Client: Which surface of my target, a Solibacillus hydrolase, does this 93-residue minibinder cover?

Target: MGSRIMHAIIAYKVAEALNIQDQATFIIGGIAADAAIMAKDASHFYSGELQRFTRTINYEAFYKKYKNEVSKNYINGYYVHLIADDLWLQGFFIPWLKNRLEAKPELLNVYHNDFKILNAQLVEHYHLNEQLSALLKEPFEICYLQEVSHEEVTAFIPSILSDLQYDTEILKIPLTVFTMEQIVGYIETSIEKSILLLKQSSKNNLSIQKGY

Starting binder: MSLEFLFEFAYDDEEKKILRLLLKALAEYLKDHGGRITRESILSFIEKALERFKEEFPNPSERRKRIFYRFLINITAYLKEKMREQERRRRRR

Here is the predicted structure of the unmutated complex.
């Protein structure tokens, strides 16, 4: 899936575009699914199997389950996370993974190293280091989710703050698996689809039809 | 980057059909807006693209959805870059 920094960037840009007042809560919602330790499949609302290339993320089931909770910004941020992860699976990872692994099997080992490089490059590309660092330290309002606890979310925040403290020498390291153009395309599509679905949800109670 | 190169990544008839659906939706949308690209127009394009996909494929297979989103990601990236280019040219004037 995309990195926790990619999710923070997506959540920030969606909150900015929608003029969300409590950006800190929205961004915490946008990273919360990755904070789950005990129930990671449940926190991502997975169905299907990755090995059979049938895996999907049912973000509409999440939204139906929690849309009436009092912490709207937390729930909407979480929804954005799930939308972005499903886009990663459907439009990027699944159609691409097989060919890359067949061509260069060791790429699984370097896959996660590229995320560390990307985290720094993306934060610089969007000019968001100071803003994300500040917002992740602000008070936030979360609510009970069966799939991820308050304690898990709170314990996860220092790891994201640590990702923002990269050595500037990492900006010189070339990517192996990804390109910046591919990832920026993914991020921008995630932002725009999230904005569209959030606007439709505020106007329409039949959100199940949005699962396309 | 030109959108025509996307046909080099449409390898079978189904992929080409889905890409043509998207490019038709884009062409109609740009014509209706005089070629001006804004965030709101990109959102309208995405909404129209989803609507046309549902009309053409009411119960799409997982494979059809993956093809659709693969191309949608690339077209959205193209539109965002064109929006930035239009803003840069407007500011230089």
């Amino acid at each position: 899936m995309g990195s926790r920094i990619m999710h923070a960037i997506i959540a920030y840009k969606v909150a900015e575009a929608l003029n969300i007042q409590d950006q800190a809560t929205f961004i915490i919602g946008g990273i919360a699914a990755d904070a789950a330790i005990m129930a990671k499949d449940a926190s991502h609302f997975y169905s299907g199997e990755l090995q059979r290339f049938t895996r999907t993320i049912n973000y509409e089931a999440f939204y139906k389950k929690y849309k009436n909770e009092v912490s709207k910004n937390y729930i909407n941020g979480y929804y954005v996370h799930l939308i972005a992860d499903d886009l990663w699976l459907q439009g990027f990872f699944i159609p691409w993974l097989k060919n890359r692994l067949e061509a260069k099997p060791e790429l699984l080992n370097v896959y996660h190293n590229d995320f560390k490089i990307l985290n720094a490059q993306l934060v610089e590309h969007y000019h968001l280091n100071e803003q994300l660092s500040a917002l992740l330290k602000e008070p936030f309002e979360i609510c009970y989710l069966q799939e991820v606890s308050h304690e898990e979310v709170t314990a996860f925040i220092p790891s994201i703050l640590s990702d923002l403290q990269y050595d500037t020498e990492i900006l010189k390291i070339p990517l192996t698996v990804f390109t910046m153009e591919q990832i920026v395309g993914y991020i921008e599509t995630s932002i725009e689809k999230s904005i569209l679905l959030l606007k439709q949800s505020s106007k329409n109670n039949l959100s199940i039809q949005k699962g396309y | 980057m030109s959108l025509e190169f996307l046909f080099e990544f449409a390898y079978d008839d189904e992929e080409k059909k889905i890409l043509r659906l998207l490019l038709k939706a884009l062409a109609e949308y740009l014509k209706d807006h005089g070629g001006r690209i804004t965030r709101e127009s990109i959102l309208s394009f995405i909404e129209k693209a989803l609507e046309r996909f549902k009309e053409e494929f009411p119960n799409p297979s997982e494979r059809r959805k993956r093809i659709f989103y693969r191309f949608l990601i690339n077209i959205t990236a193209y539109l965002k870059e064109k929006m930035r280019e239009q803003e840069r040219r407007r500011r230089r004037r």

Consultant: Mainly a helical face running from target G185 to L196, plus the neighbouring patch around Q90 and I94. Binder helices 3 and 4 make the contacts. All structures and outcomes here are computed, with nothing measured.

Client: In binder helix 4, R70 grazes target G91 and P95, and T76 rests on target T189. Are R to L at position 70 and T to S at position 76 likely to harm binding?

Consultant: Yes, likely very harmful. No reliable pose emerges, and neither replacement can be blamed individually.

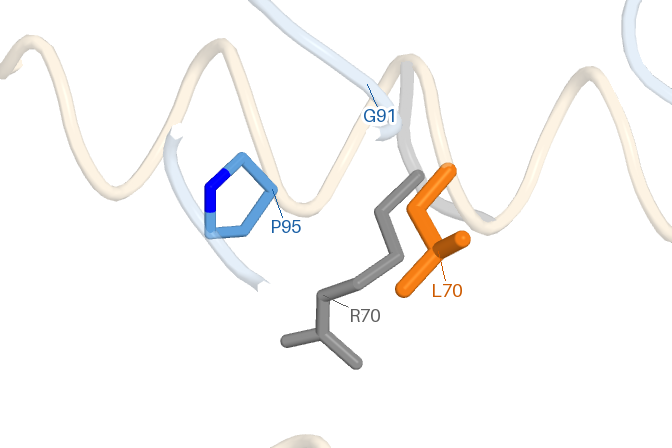
R to L at position 70, overlaid on the earlier pose near G91 and P95, with the old side chain gray, the new orange and target residues blue. Throughout, dashed lines are the polar contacts of just the one model drawn; the description keeps to bonds found in a majority of the models.

Client: What about T to Y at position 76, against target T189: tighter, looser or the same?

Consultant: Predicted to be far looser, with no dependable placement. The ring may be too bulky for this spot.

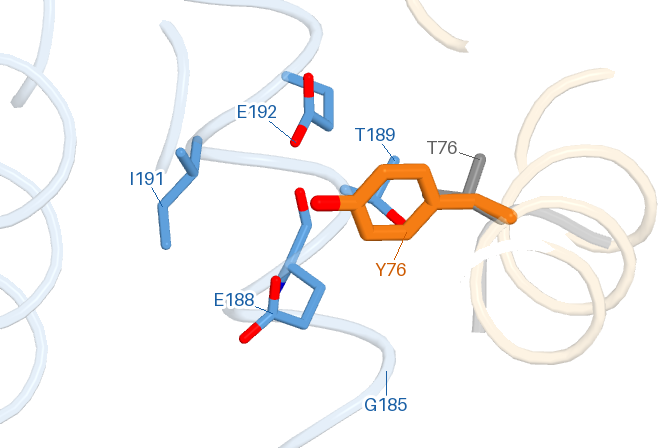
T to Y at position 76, overlaid on the earlier pose near target G185, E188 and T189.

Client: Binder R66 hydrogen-bonds to the target's F53 backbone and lies against Q90 and I94. Would R to L at position 66 improve our hit?

Consultant: No, a large predicted setback, leaving the pose uncertain. Leucine's side chain cannot hydrogen-bond, which may matter here.

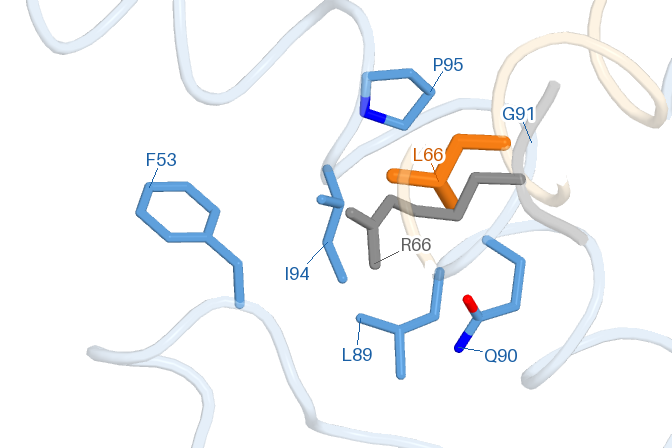
R to L at position 66, near target F53, Q90 and I94.

Client: Should T to Q at position 76, beside target T189, leave binding intact?

Consultant: Expect a change, much for the worse, without a convincing pose. Serine, tyrosine and glutamine mutants all fare badly, suggesting that threonine's compact, branched shape matters, though serine came with another replacement.

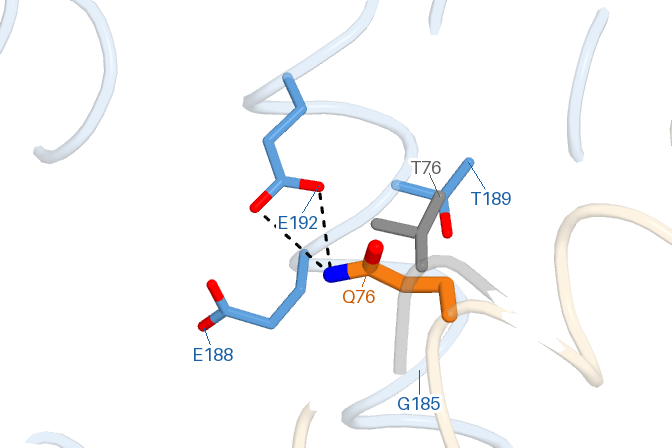
T to Q at position 76, near target G185, E188 and T189.

Client: Binder A77 only brushes target G185. Is A to G at position 77 neutral?

Consultant: No, it is predicted to be beneficial, making this the best design so far. G77 grazes target E181 and G185, while binder I73 gains target Y186 and binder R84 gains target H125. Losing the methyl may let helix 4 settle closer.

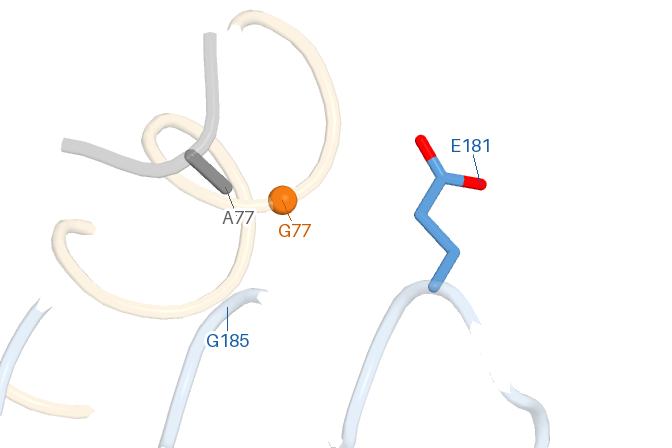
A to G at position 77, near target E181 and G185.

Client: Is R to H at position 66 likely to hurt, given its contacts with target F53, Q90 and I94?

Consultant: No, it likely helps, and we carry it forward. H66 fits against target F53, Q90, I94 and P95 and hydrogen-bonds to Q90. Binder E62 also gains target T54, and binder Y69 gains Q90. Histidine seems to combine ring packing with the polar bonding leucine lacks.

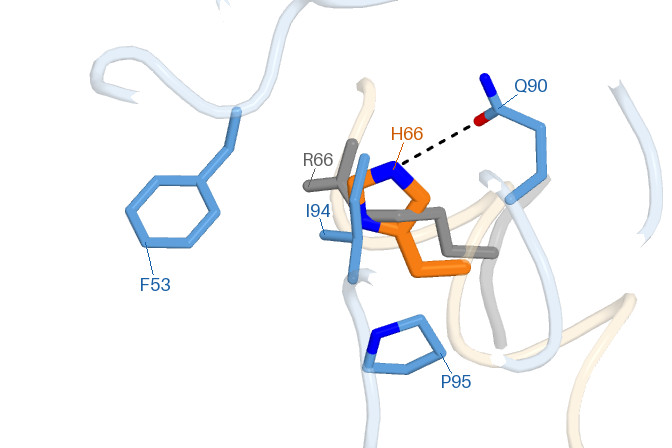
R to H at position 66, among target F53, Q90, I94 and P95.

Client: Binder I46, in helix 3, touches target E192, and H66 has the contacts just described. Your verdict on I to Y at position 46 with H to L at position 66?

Consultant: Far looser in the prediction, with no trustworthy pose. Leucine at 66 was already damaging alone, so this says little about the tyrosine.

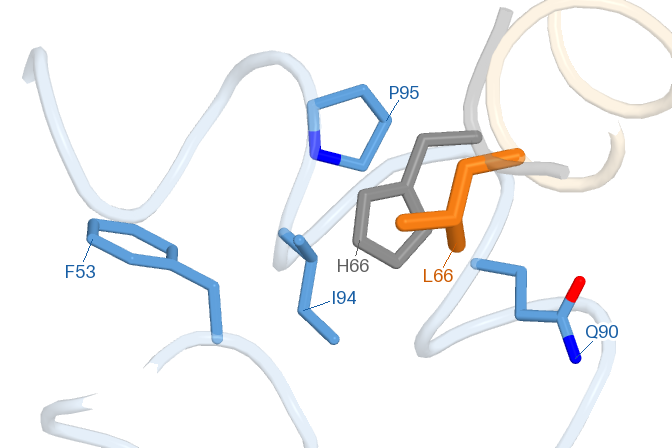
H to L at position 66, near target F53, Q90, I94 and P95.

Client: Binder L43 leans on target E192. Would L to R at position 43 be an improvement?

Consultant: Yes, a predicted improvement, and it becomes the best design so far. R43 keeps that contact and adds a salt bridge to E192, so complementary charge probably helps.

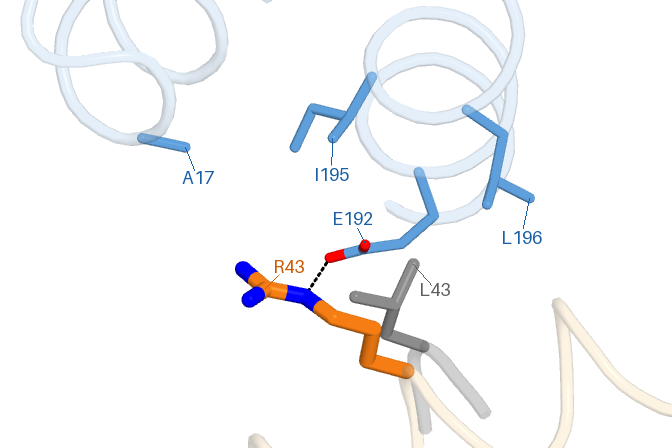
L to R at position 43, near target E192, I195 and L196.

Client: Binder R70 now sits on target P95. Should R to F at position 70 change binding?

Consultant: It should leave it about intact, so R70 stays. F70 reaches target P95 and W96, and binder F9 gains W96, but binder E47 comes near the like-charged target E192. These effects might cancel.

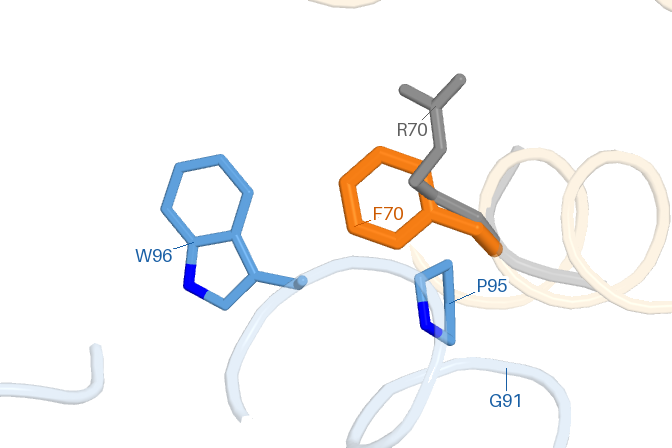
R to F at position 70, near target P95 and W96.

Client: Binder E62 touches target T54, while K80 lies against target V184 and E188 and salt-bridges to the latter. Is E to H at position 62 with K to M at position 80 neutral?

Consultant: No, the pair is predicted to help, and both are kept. H62 stays on T54, and M80 on V184 and E188 without the salt bridge. Binder L50 gains target K193, though binder E47 approaches target E192. Methionine may suit valine's nonpolar surface, but the credit cannot be divided.

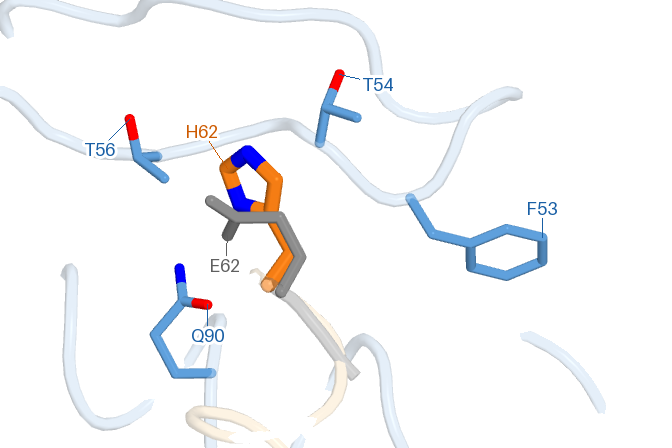
E to H at position 62, near target F53 and T54.

Client: Binder R43 rests on target E192, and E47 touches target L196 near E192. Are R to Y at position 43 and E to D at position 47 likely to be harmful?

Consultant: No, likely neutral, and neither is adopted. Y43 contacts E188 and E192 and hydrogen-bonds to E188. D47 trades L196 for E192, still facing a like charge. Position 43 apparently can do without positive charge, at least in this pairing.

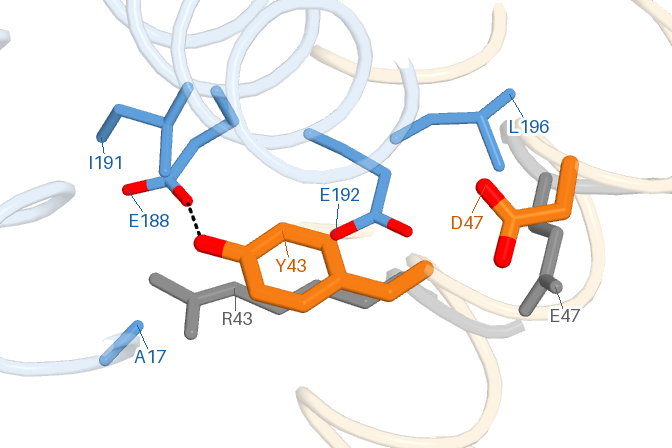
R to Y at position 43 and E to D at position 47, near target E188, E192 and L196.

Client: Binder H62 sits against target T54. Is H to T at position 62 tighter, looser or the same?

Consultant: About the same by prediction, so H62 remains. T62 leaves T54 and just skims target F53, suggesting the T54 contact contributes little.

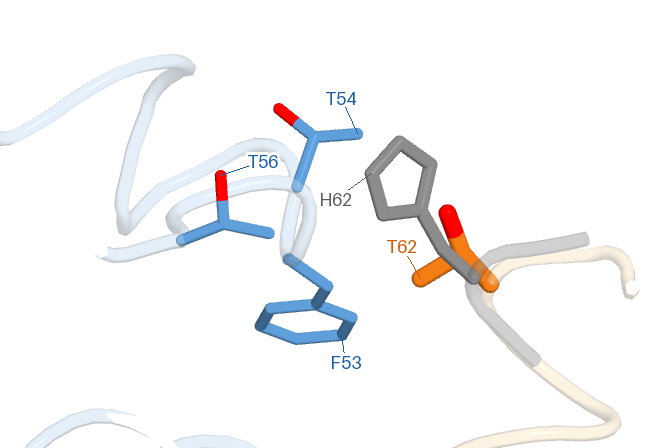
H to T at position 62, near target F53 and T54.

Client: Binder R70 still touches target P95. With H62 and M80 present, would R to F at position 70 improve our hit?

Consultant: Yes, a computed improvement, and we keep it. F70 covers P95 and W96, and binder F5 joins it on W96, though binder Y69 loses target Q90. Aromatic rings plausibly suit proline and tryptophan. The contacts don't clearly explain why this replacement was neutral earlier.

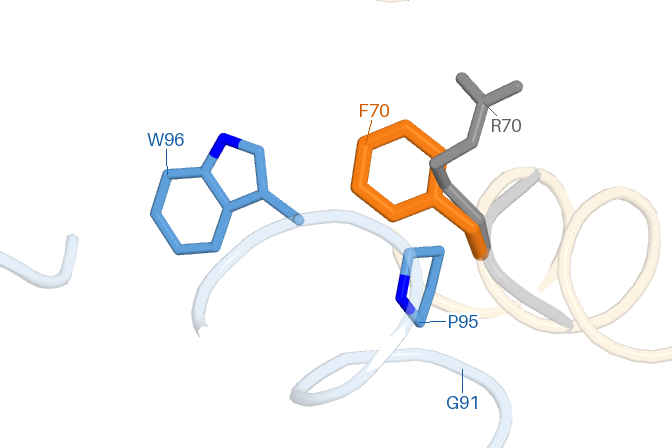
R to F at position 70, near target G91, P95 and W96.

Client: Binder F9, in helix 1, lies on target W96, and E51, in helix 3, has no lasting target contact. Should F to Y at position 9 with E to L at position 51 alter binding?

Consultant: Expect it to stay about intact; neither is retained. Y9 only brushes target P95 and W96, while L51 reaches L196. Binder I46, E47 and L50 gain target E188, E192 and L196 respectively, but binder F5, R43 and E47 lose W96, E192 and L196. Gains and losses seem to balance.

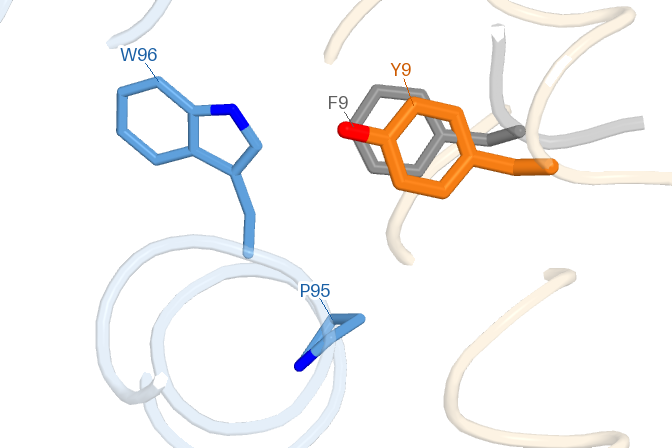
F to Y at position 9, near target P95 and W96.

Client: Is E to L at position 51 neutral alone, replacing that unengaged glutamate?

Consultant: Yes, predicted neutral, so E51 stays. Binder L51 and L50 reach target L196 and binder E47 touches E192, but binder F5 loses target W96 and binder R43 loses E192. The added packing again seems offset.

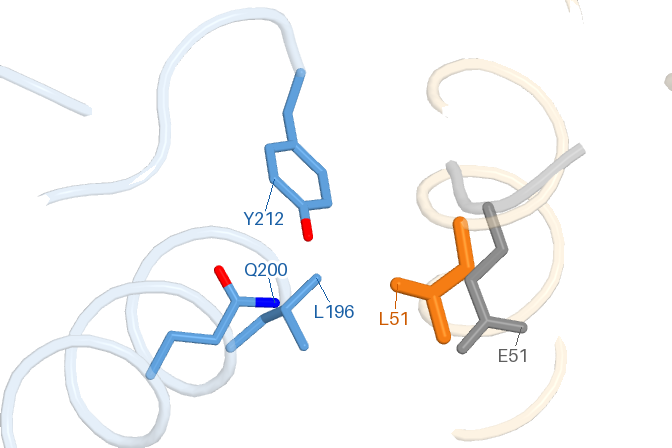
E to L at position 51, near target L196, Q200 and Y212.

Client: Which design is best overall?

Consultant: The one carrying R43, H62, H66, F70, G77 and M80. It is predicted to bind far better than the start, with a confidently modelled interface.

Final binder: MSLEFLFEFAYDDEEKKILRLLLKALAEYLKDHGGRITRESIRSFIEKALERFKEEFPNPSHRRKHIFYFFLINITGYLMEKMREQERRRRRR

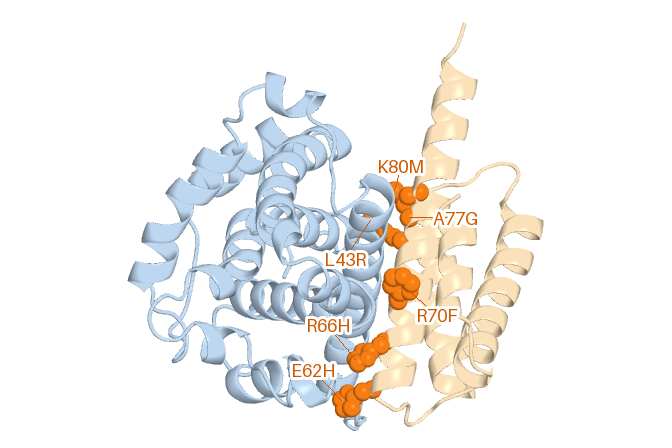
The final complex, with the target pale blue, the binder pale orange and side chains differing from the start as orange spheres.

Client: So what does this target want?

Consultant: The predictions favor a binder helix 4 lying close along target G185 and T189, with nonpolar I73, threonine at 76 and glycine at 77. At binder 66, they favor histidine, which packs and hydrogen-bonds at target Q90. Phenylalanine at binder 70 can help, depending on the surrounding design, by joining binder F5 and F9 on target W96.

Arginine is preferred to leucine at binder 43, facing target E192, although its salt bridge is absent from the final model. Methionine at binder 80 is supported only together with H62, and positions 62 and 51 look tolerant. The predictions argue against leucine at 66 and larger side chains such as tyrosine or glutamine at 76.